# Fitting a nanobody to a cold shock domain protein

Exposed β-strands pose a chemical problem for a binder. Their nonpolar side chains lie among charged and polar groups, and any of those groups that loses its water needs a new partner. The target here, a cold shock domain-containing protein from Actinomycetota, presented such a surface to a 123-residue nanobody. Every structure and binding outcome described here was computed, and none was measured.

Target sequence: MAQTDFLTGRVTQFDRRIGLGEITDGEGRVWPFHCAMLTDGSRMIELGTAVQFRPQFHVIRDEAFEISSL

Starting nanobody: QVQLQESGGGLVQPGGSLRLSCAASGDTDSIYSVGWYRQAPGHQRELVAVKYKDGSTSYTESVKGRFTISRDNARKMVYLQMNSLKPEDTAVYYCNAVVYGRGGDRGGGIRYWGQGTQVTVSS

Structure prediction before any mutation:
């Protein structure tokens, strides 16, 4: 099918004060993210939110970018 | 691969203190973050505290100022000091660690869990 950069998962960790969080996908893999990567610009997201995101290498590991609520 | 073993749970009176310990073994040099989650009956598992490799920490609001996460790298131990305990802190507490591969790793990280230790705050 069409190439897709996006994966899906749920927000399983988020701290608004330091702006860091984690997304866990359906296979149990953990994807760190910074709140700046939320596409709605809010810098806020609730735990348990279903999201789509694009994995991108950032510095030393893949992280979640372009994160949108589903 | 990382293995985690919790200890230090038990029964404590409201207002009391307890220190949870978590022994880590295996490839502990690859750990990005260590932390504690808890789960009460009928509730979802929730984050309590996390400590990142760079030393920064994060706490859920309900425990802020009462709980302190710390790490002893030489002994491969993670601790959760819990002060001013309340009945609502009653839960099974799980130690956890997130591991990423060396630089250039693709495919996300892996979270490892301990078996859990029961904390009960009751008169």
């Amino acid at each position: 099918m069409a190439q897709t950069d996006f994966l899906t998962g749920r927000v399983t960790q988020f701290d608004r004060r330091i702006g860091l969080g984690e997304i866990t996908d359906g296979e149990g893999r953990v994807w760190p993210f910074h709140c700046a990567m939320l596409t709605d610009g809010s810098r806020m997201i609730e735990l348990g939110t279903a999201v789509q995101f694009r994995p991108q290498f950032h510095v030393i590991r893949d992280e979640a970018f372009e994160i949108s609520s589903l | 691969q990382v293995q985690l073993q919790e200890s230090g749970g038990g029964l404590v009176q409201p207002g009391g203190s307890l220190r949870l310990s978590c022994a880590a073994s295996g490839d502990t040099d690859s750990i990005y973050s260590v932390g504690w989650y808890r789960q009460a009956p009928g509730h979802q598992r929730e984050l309590v505290a996390v400590k990142y490799k760079d030393g920064s920490t994060s706490y859920t609001e309900s425990v802020k100022g009462r709980f302190t996460i710390s790490r002893d790298n030489a002994r491969k131990m993670v601790y959760l000091q819990m002060n001013s305990l309340k009945p609502e802190d009653t839960a099974v507490y799980y130690c956890n660690a997130v591991v990423y591969g060396r630089g250039g790793d693709r495919g996300g990280g892996i979270r490892y869990w301990g078996q859990g230790t029961q904390v009960t705050v009751s008169s």

Residues are numbered sequentially along each chain, not by an antibody scheme. All substitutions were in the nanobody, and each variant was compared with the parent sequence, the best design up to that point. The starting nanobody had no reliably modelled binding position.

## Y32R and S33G

In CDR1, an aromatic ring became a positive side chain and the adjacent serine became glycine. Neither original residue had contacts that could be assigned. The variant was predicted to lower affinity. It also lacked a dependable pose, so no structural cause could be given, and it was set aside.

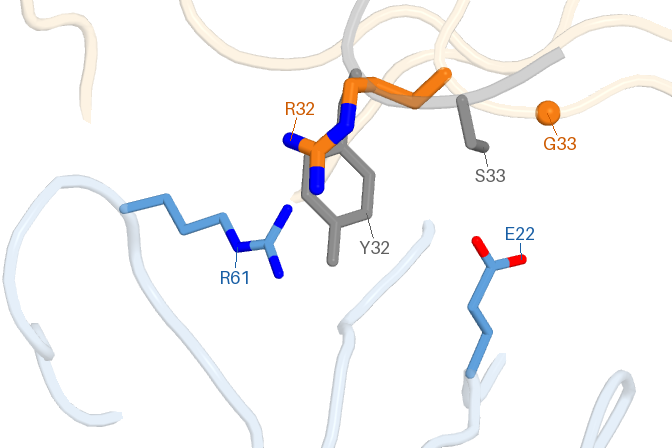
Y32R and S33G near target E22 and R61, with old side chains in gray, new ones in orange and target residues in blue. The close-ups each come from a single predicted structure, whose polar contacts are dashed; a bond that most other predictions lack is treated as absent in the text.

## S58R and R106N

These substitutions added an arginine to CDR2 and removed one from CDR3, with the original contacts again unknown. Against the parent sequence, predicted binding was about equivalent. The nanobody still had no settled position, so little could be learned about either site, and the parent was kept.

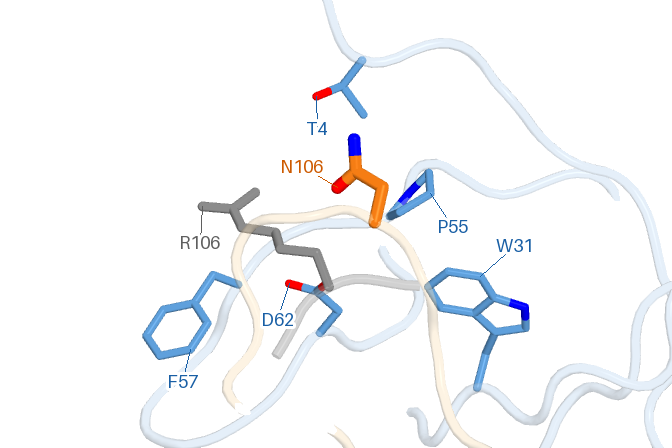
R106N with target T4, W31, P55, F57 and D62.

## Y52R and Y100F

Two tyrosines without assignable contacts were replaced, by arginine in CDR2 and phenylalanine in CDR3. Predicted recognition of the target was greatly improved.

A defined complex emerged. R52 hydrogen-bonded to target Q13 and lay against L20, while F100 packed on target P32 and R61. Arginine offers a polar tip on a nonpolar stem, which plausibly suited that mixed patch, and an aromatic ring fits well against proline. Both substitutions were carried forward as the new parent sequence.

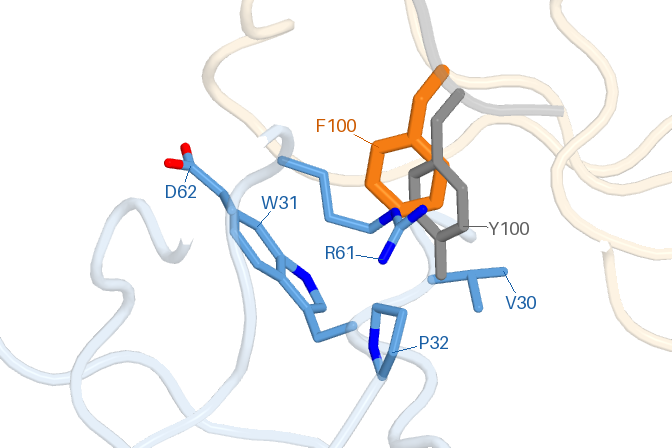
Y100F with target V30, W31, P32, R61 and D62.

## F100Y and D105E

F100, resting on target P32 and R61, regained its hydroxyl, and D105, which grazed target D62, was lengthened. The nanobody was predicted to bind much as before, and the parent was kept.

Y100 made the same packing contacts, and E105 only brushed target F57. Nanobody Y32 gained a hydrogen bond to target R61 but left P32, and G107 lost its backbone bond to target R29. Either ring seemed acceptable at position 100, suggesting that Y52R had supplied more of the preceding gain.

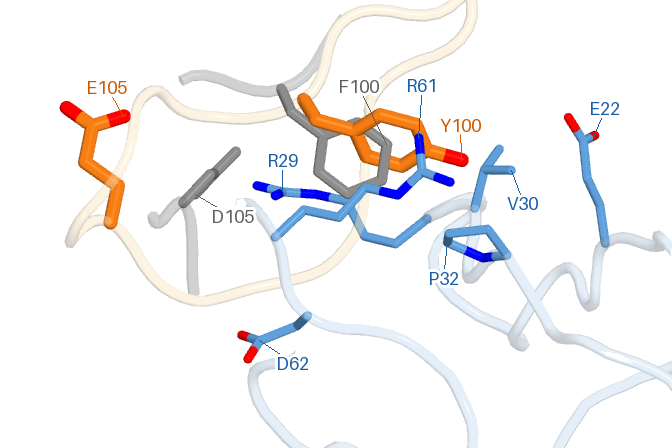
F100Y and D105E with target E22, R29, V30, P32, R61 and D62.

## G104Y and G108Y

Two CDR3 glycines became tyrosines. G104 had lightly touched target F57 and I60, and the G108 backbone had hydrogen-bonded to target R29. Carrying these substitutions, the nanobody was severely impaired in predicted binding and was dropped.

No reliable pose remained. Glycine permits close approach and unusual backbone angles, so large rings may have kept the loop from lying against the target.

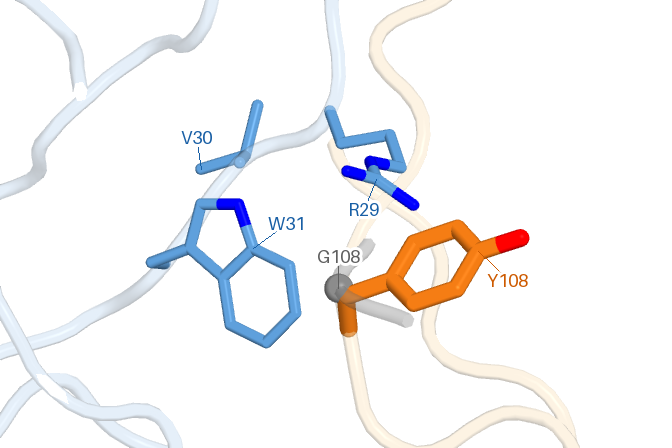
G108Y with target R29, V30 and W31.

## G107A and G109Q

The G107 backbone had hydrogen-bonded to target R29 and D62, and G109 had paired backbone to backbone with target V30. Both were given side chains. The modelled interface was far poorer than that of the parent, which was retained.

The complex could no longer be placed with confidence. Although backbone bonds need no particular side chain, they need the right geometry, which either substitution could have disturbed.

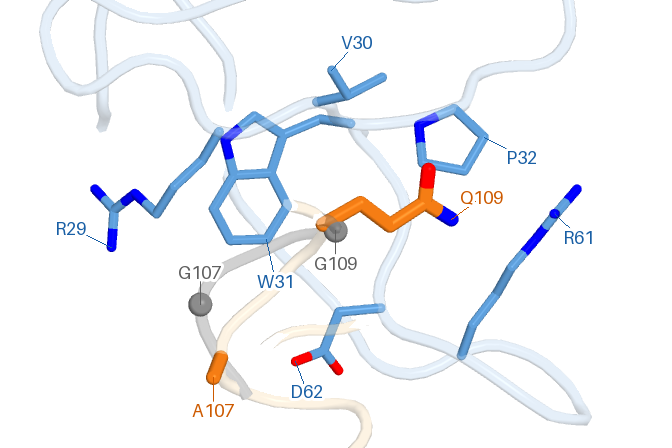
G107A and G109Q with target R29, V30, W31, P32, R61 and D62.

## R52S and G109F

R52, which reached target Q13 and L20, was shortened to serine, and G109, the backbone partner of target V30, received an aromatic ring. The pair was predicted to lower affinity sharply and was discarded.

The defined pose disappeared. Serine was probably too short to replace arginine, and phenylalanine may have crowded the target strand, but the effects could not be separated.

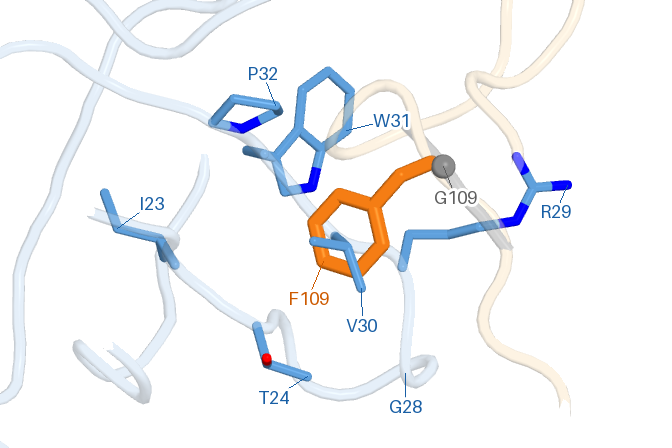
G109F, with the variant laid onto the parent's pose, beside target I23, T24, G28, R29, V30, W31 and P32.

## R52K and F100Y

Both substitutions were conservative. Lysine kept the charge of R52, which contacted target Q13 and L20, and tyrosine kept the ring that F100 laid on target P32 and R61. Relative to the parent, computed binding was far worse, and the variant was dropped.

No dependable pose was found. Because F100Y had been tolerated alongside D105E, R52K was the likelier cause. Positive charge alone was apparently insufficient, perhaps because lysine lacks arginine's flat, hydrogen-bonding guanidinium group.

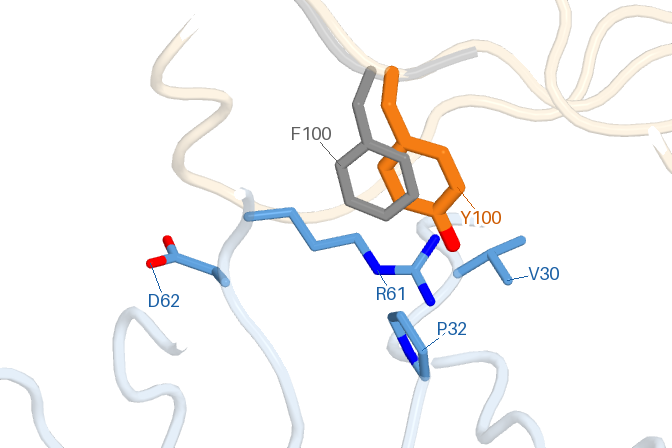
F100Y with target V30, P32, R61 and D62.

## Y32R and S56N

Y32 in CDR1 had packed on target P32 and R61, while S56 in CDR2 had only skimmed target I18 and L20. With arginine and asparagine in their places, predicted recognition was much poorer, so the parent stood.

The binding position became uncertain. An arginine at 32 would have brought positive charge close to target R61, a plausible source of repulsion, although S56N may also have contributed.

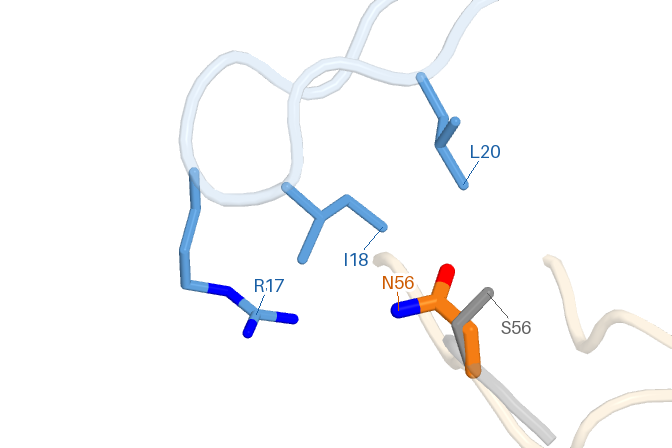
S56N, with the variant laid onto the parent's pose, beside target R17, I18 and L20.

## Y32Q and S33D

Y32, lying against target P32 and R61, became glutamine, and S33, which had no consistent contact, became aspartate. These substitutions were predicted to make the nanobody bind far better.

Q32 hydrogen-bonded to target R61 and the backbone of I60, D33 formed a salt bridge with R61, and nanobody K53 came to rest on I60. Giving R61 both a neutral and an acidic partner probably outweighed two costs: D33 sat near the like-charged target E22, and nanobody R106 lost its packing on target F57 and its salt bridge with D62. The pair was carried forward in the new parent sequence, with neither substitution isolated.

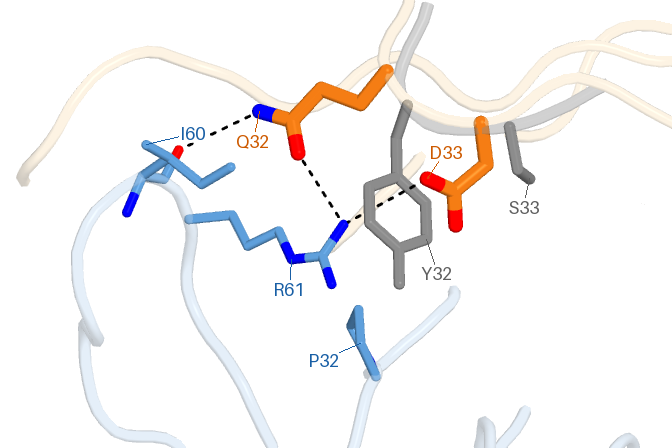
Y32Q and S33D with target P32, I60 and R61.

## R102S and D105E

In CDR3, R102 had no persistent target contact and D105 had barely reached target D62. Carrying serine and glutamate there, the nanobody was improved in predicted binding and became the parent sequence.

Neither new side chain held a steady contact, so direct interactions did not explain the gain. Nanobody R106, however, recovered its salt bridge with target D62 and packed on F57 and D62, suggesting an indirect effect on the loop. D105E had brought no gain when paired with F100Y, which pointed tentatively to R102S or to the changed background.

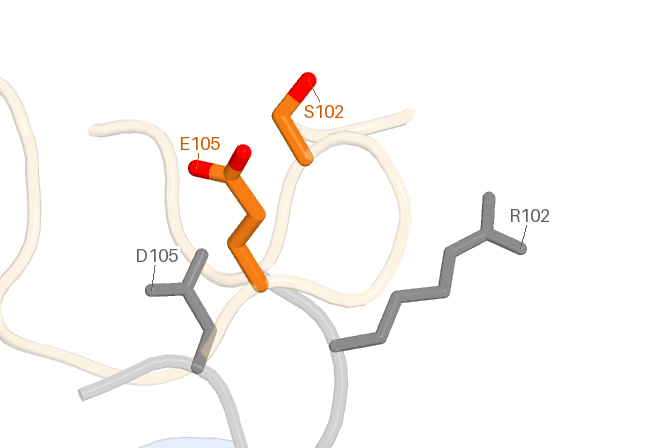
R102S and D105E, with no target residue close enough to be drawn.

## D54T and F100M

D54 in CDR2, in slight contact with target L20, became threonine, and F100, seated on target P32 and R61, became methionine. The modelled interface was much weaker, and the parent was retained.

T54 only grazed target I60, while M100 kept R61 but lost P32. Nanobody Q32 lost its bond to the I60 backbone, R106 stopped packing on target F57 and D62, and nanobody K64 approached the like-charged target R17. A flexible chain may have been a poor stand-in for a flat ring, though losing the D54 charge could also have mattered.

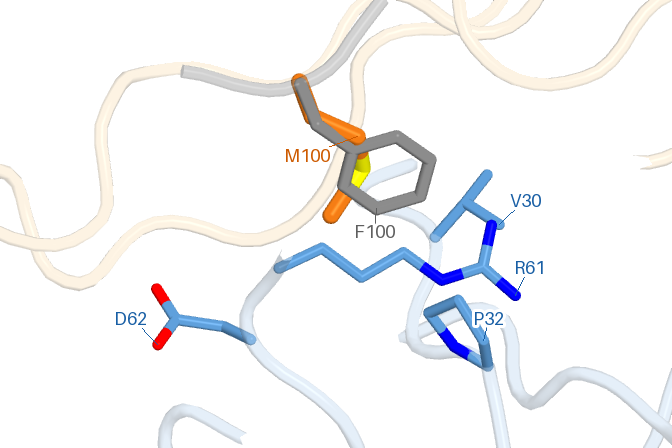
F100M with target V30, P32, R61 and D62.

## R52N and G108W

In this parent, R52 packed on target L20 and the G108 backbone bonded to target R29. Replacing them with asparagine and tryptophan was predicted to reduce affinity greatly, and the variant was discarded.

It had no trustworthy pose. The result agreed with earlier variants that shortened residue 52 or enlarged residue 108, without showing which mattered more.

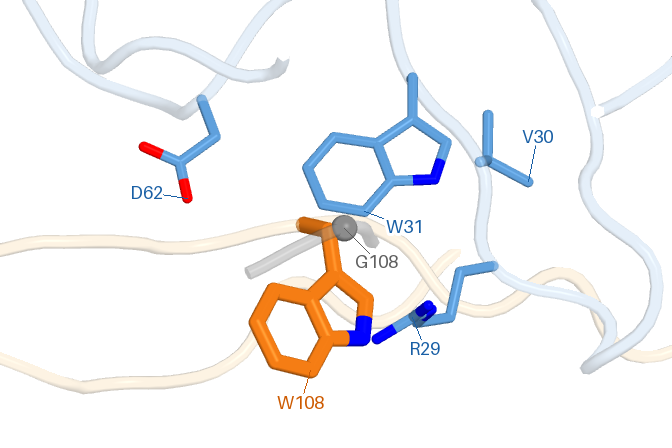
G108W with target R29, V30, W31 and D62.

## S58P and R106W

S58 in CDR2 had touched and hydrogen-bonded to target D15. R106 had packed on target F57 and D62 and formed a salt bridge with the latter. With proline and tryptophan substituted, computed binding was far worse than for the parent, which was kept.

P58 still touched D15 but could not donate a hydrogen bond, and neighbouring T57 lost its backbone bond to target R17. W106 merely brushed target Q3 and D62. Nanobody R52 regained its bond to target Q13, but this apparently could not offset polar losses in both loops.

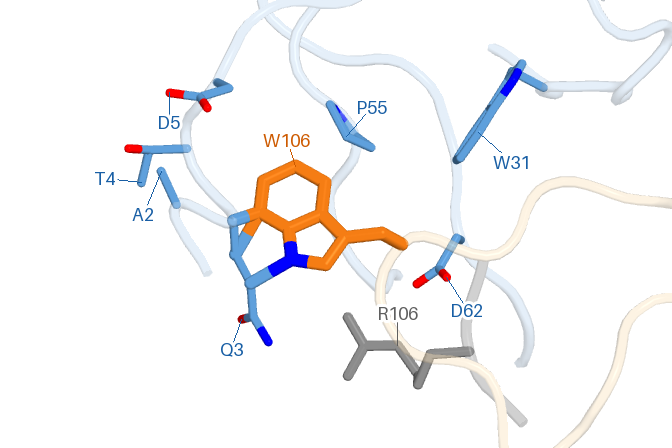
R106W, with the parent laid onto the variant's pose, beside target A2, Q3, T4, D5, W31, P55 and D62.

## V98G and G108D

V98 in CDR3, which packed on target V30, lost its side chain, and G108, whose backbone bonded to target R29, gained an acidic one. Predicted recognition was far poorer, and the variant was dropped.

No confident placement survived. Aspartate might have complemented R29, but any such benefit was presumably outweighed by lost nonpolar packing at 98 or altered backbone geometry at 108.

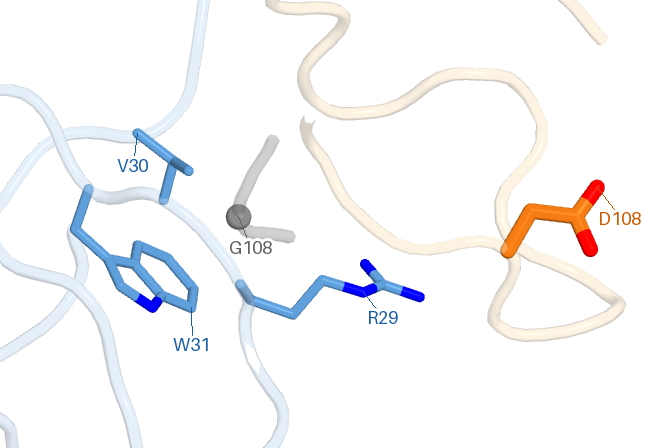
G108D, with the variant laid onto the parent's pose, beside target R29, V30 and W31.

## T57L and R106V

T57 in CDR2 had bonded through its backbone to target R17, while R106 had engaged target F57 and D62. Making both residues hydrophobic was predicted to weaken binding, and the parent was kept.

L57 preserved the backbone bond, whereas V106 hardly reached D62. The likelier cause was therefore position 106, where valine had neither the length to pack on F57 nor the charge to pair with D62.

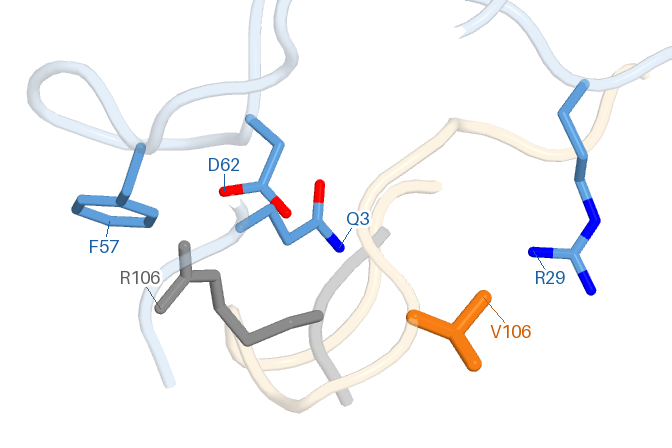
R106V with target Q3, R29, F57 and D62.

## The resulting nanobody

The best design carried Y32Q, S33D, Y52R, Y100F, R102S and D105E. It had a confidently modelled interface and was predicted to bind far better than the starting nanobody.

Final sequence: QVQLQESGGGLVQPGGSLRLSCAASGDTDSIQDVGWYRQAPGHQRELVAVKRKDGSTSYTESVKGRFTISRDNARKMVYLQMNSLKPEDTAVYYCNAVVFGSGGERGGGIRYWGQGTQVTVSS

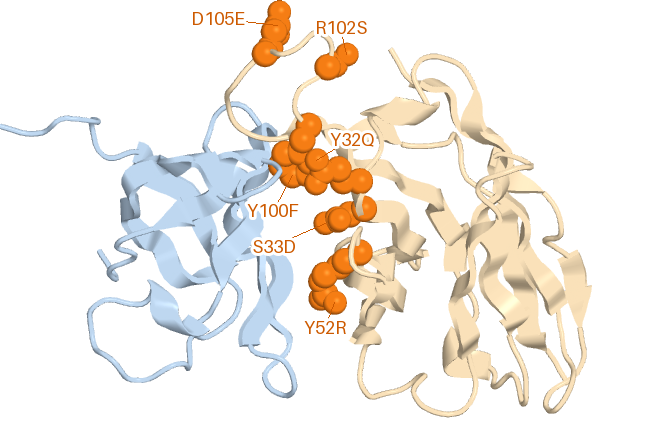
The whole final complex, with the target in pale blue, the nanobody in pale orange and side chains that differ from the start as orange spheres.

## What this target wants from a binder

The predictions favored glycines at nanobody positions 107 to 109, whose backbone bonded to target D62, R29 and V30. Around them, V98 packed on target V30, I110 packed on target R29, and R111 lay on V30 while forming a salt bridge with target E22. An aromatic ring at 100 suited target P32 and R61, and the length and charge of arginine at 106 suited target F57 and D62.

In CDR1, they favored glutamine at 32 with aspartate at 33, as partners for target I60 and R61. In CDR2, they favored arginine at 52 against target L20 and a hydrogen-bond donor at 58 for target D15, supported by K53 on target I60 and the backbone of residue 57 on target R17. Framework Y37 and L47, never varied, met target Q13.

The predictions disfavored variants with side chains added at 107 to 109, arginine at 32, replacements for R52 (even lysine), methionine at 100, glycine at 98, proline at 58 or hydrophobic residues at 106. Because substitutions always came in pairs, each single-position preference remains an inference.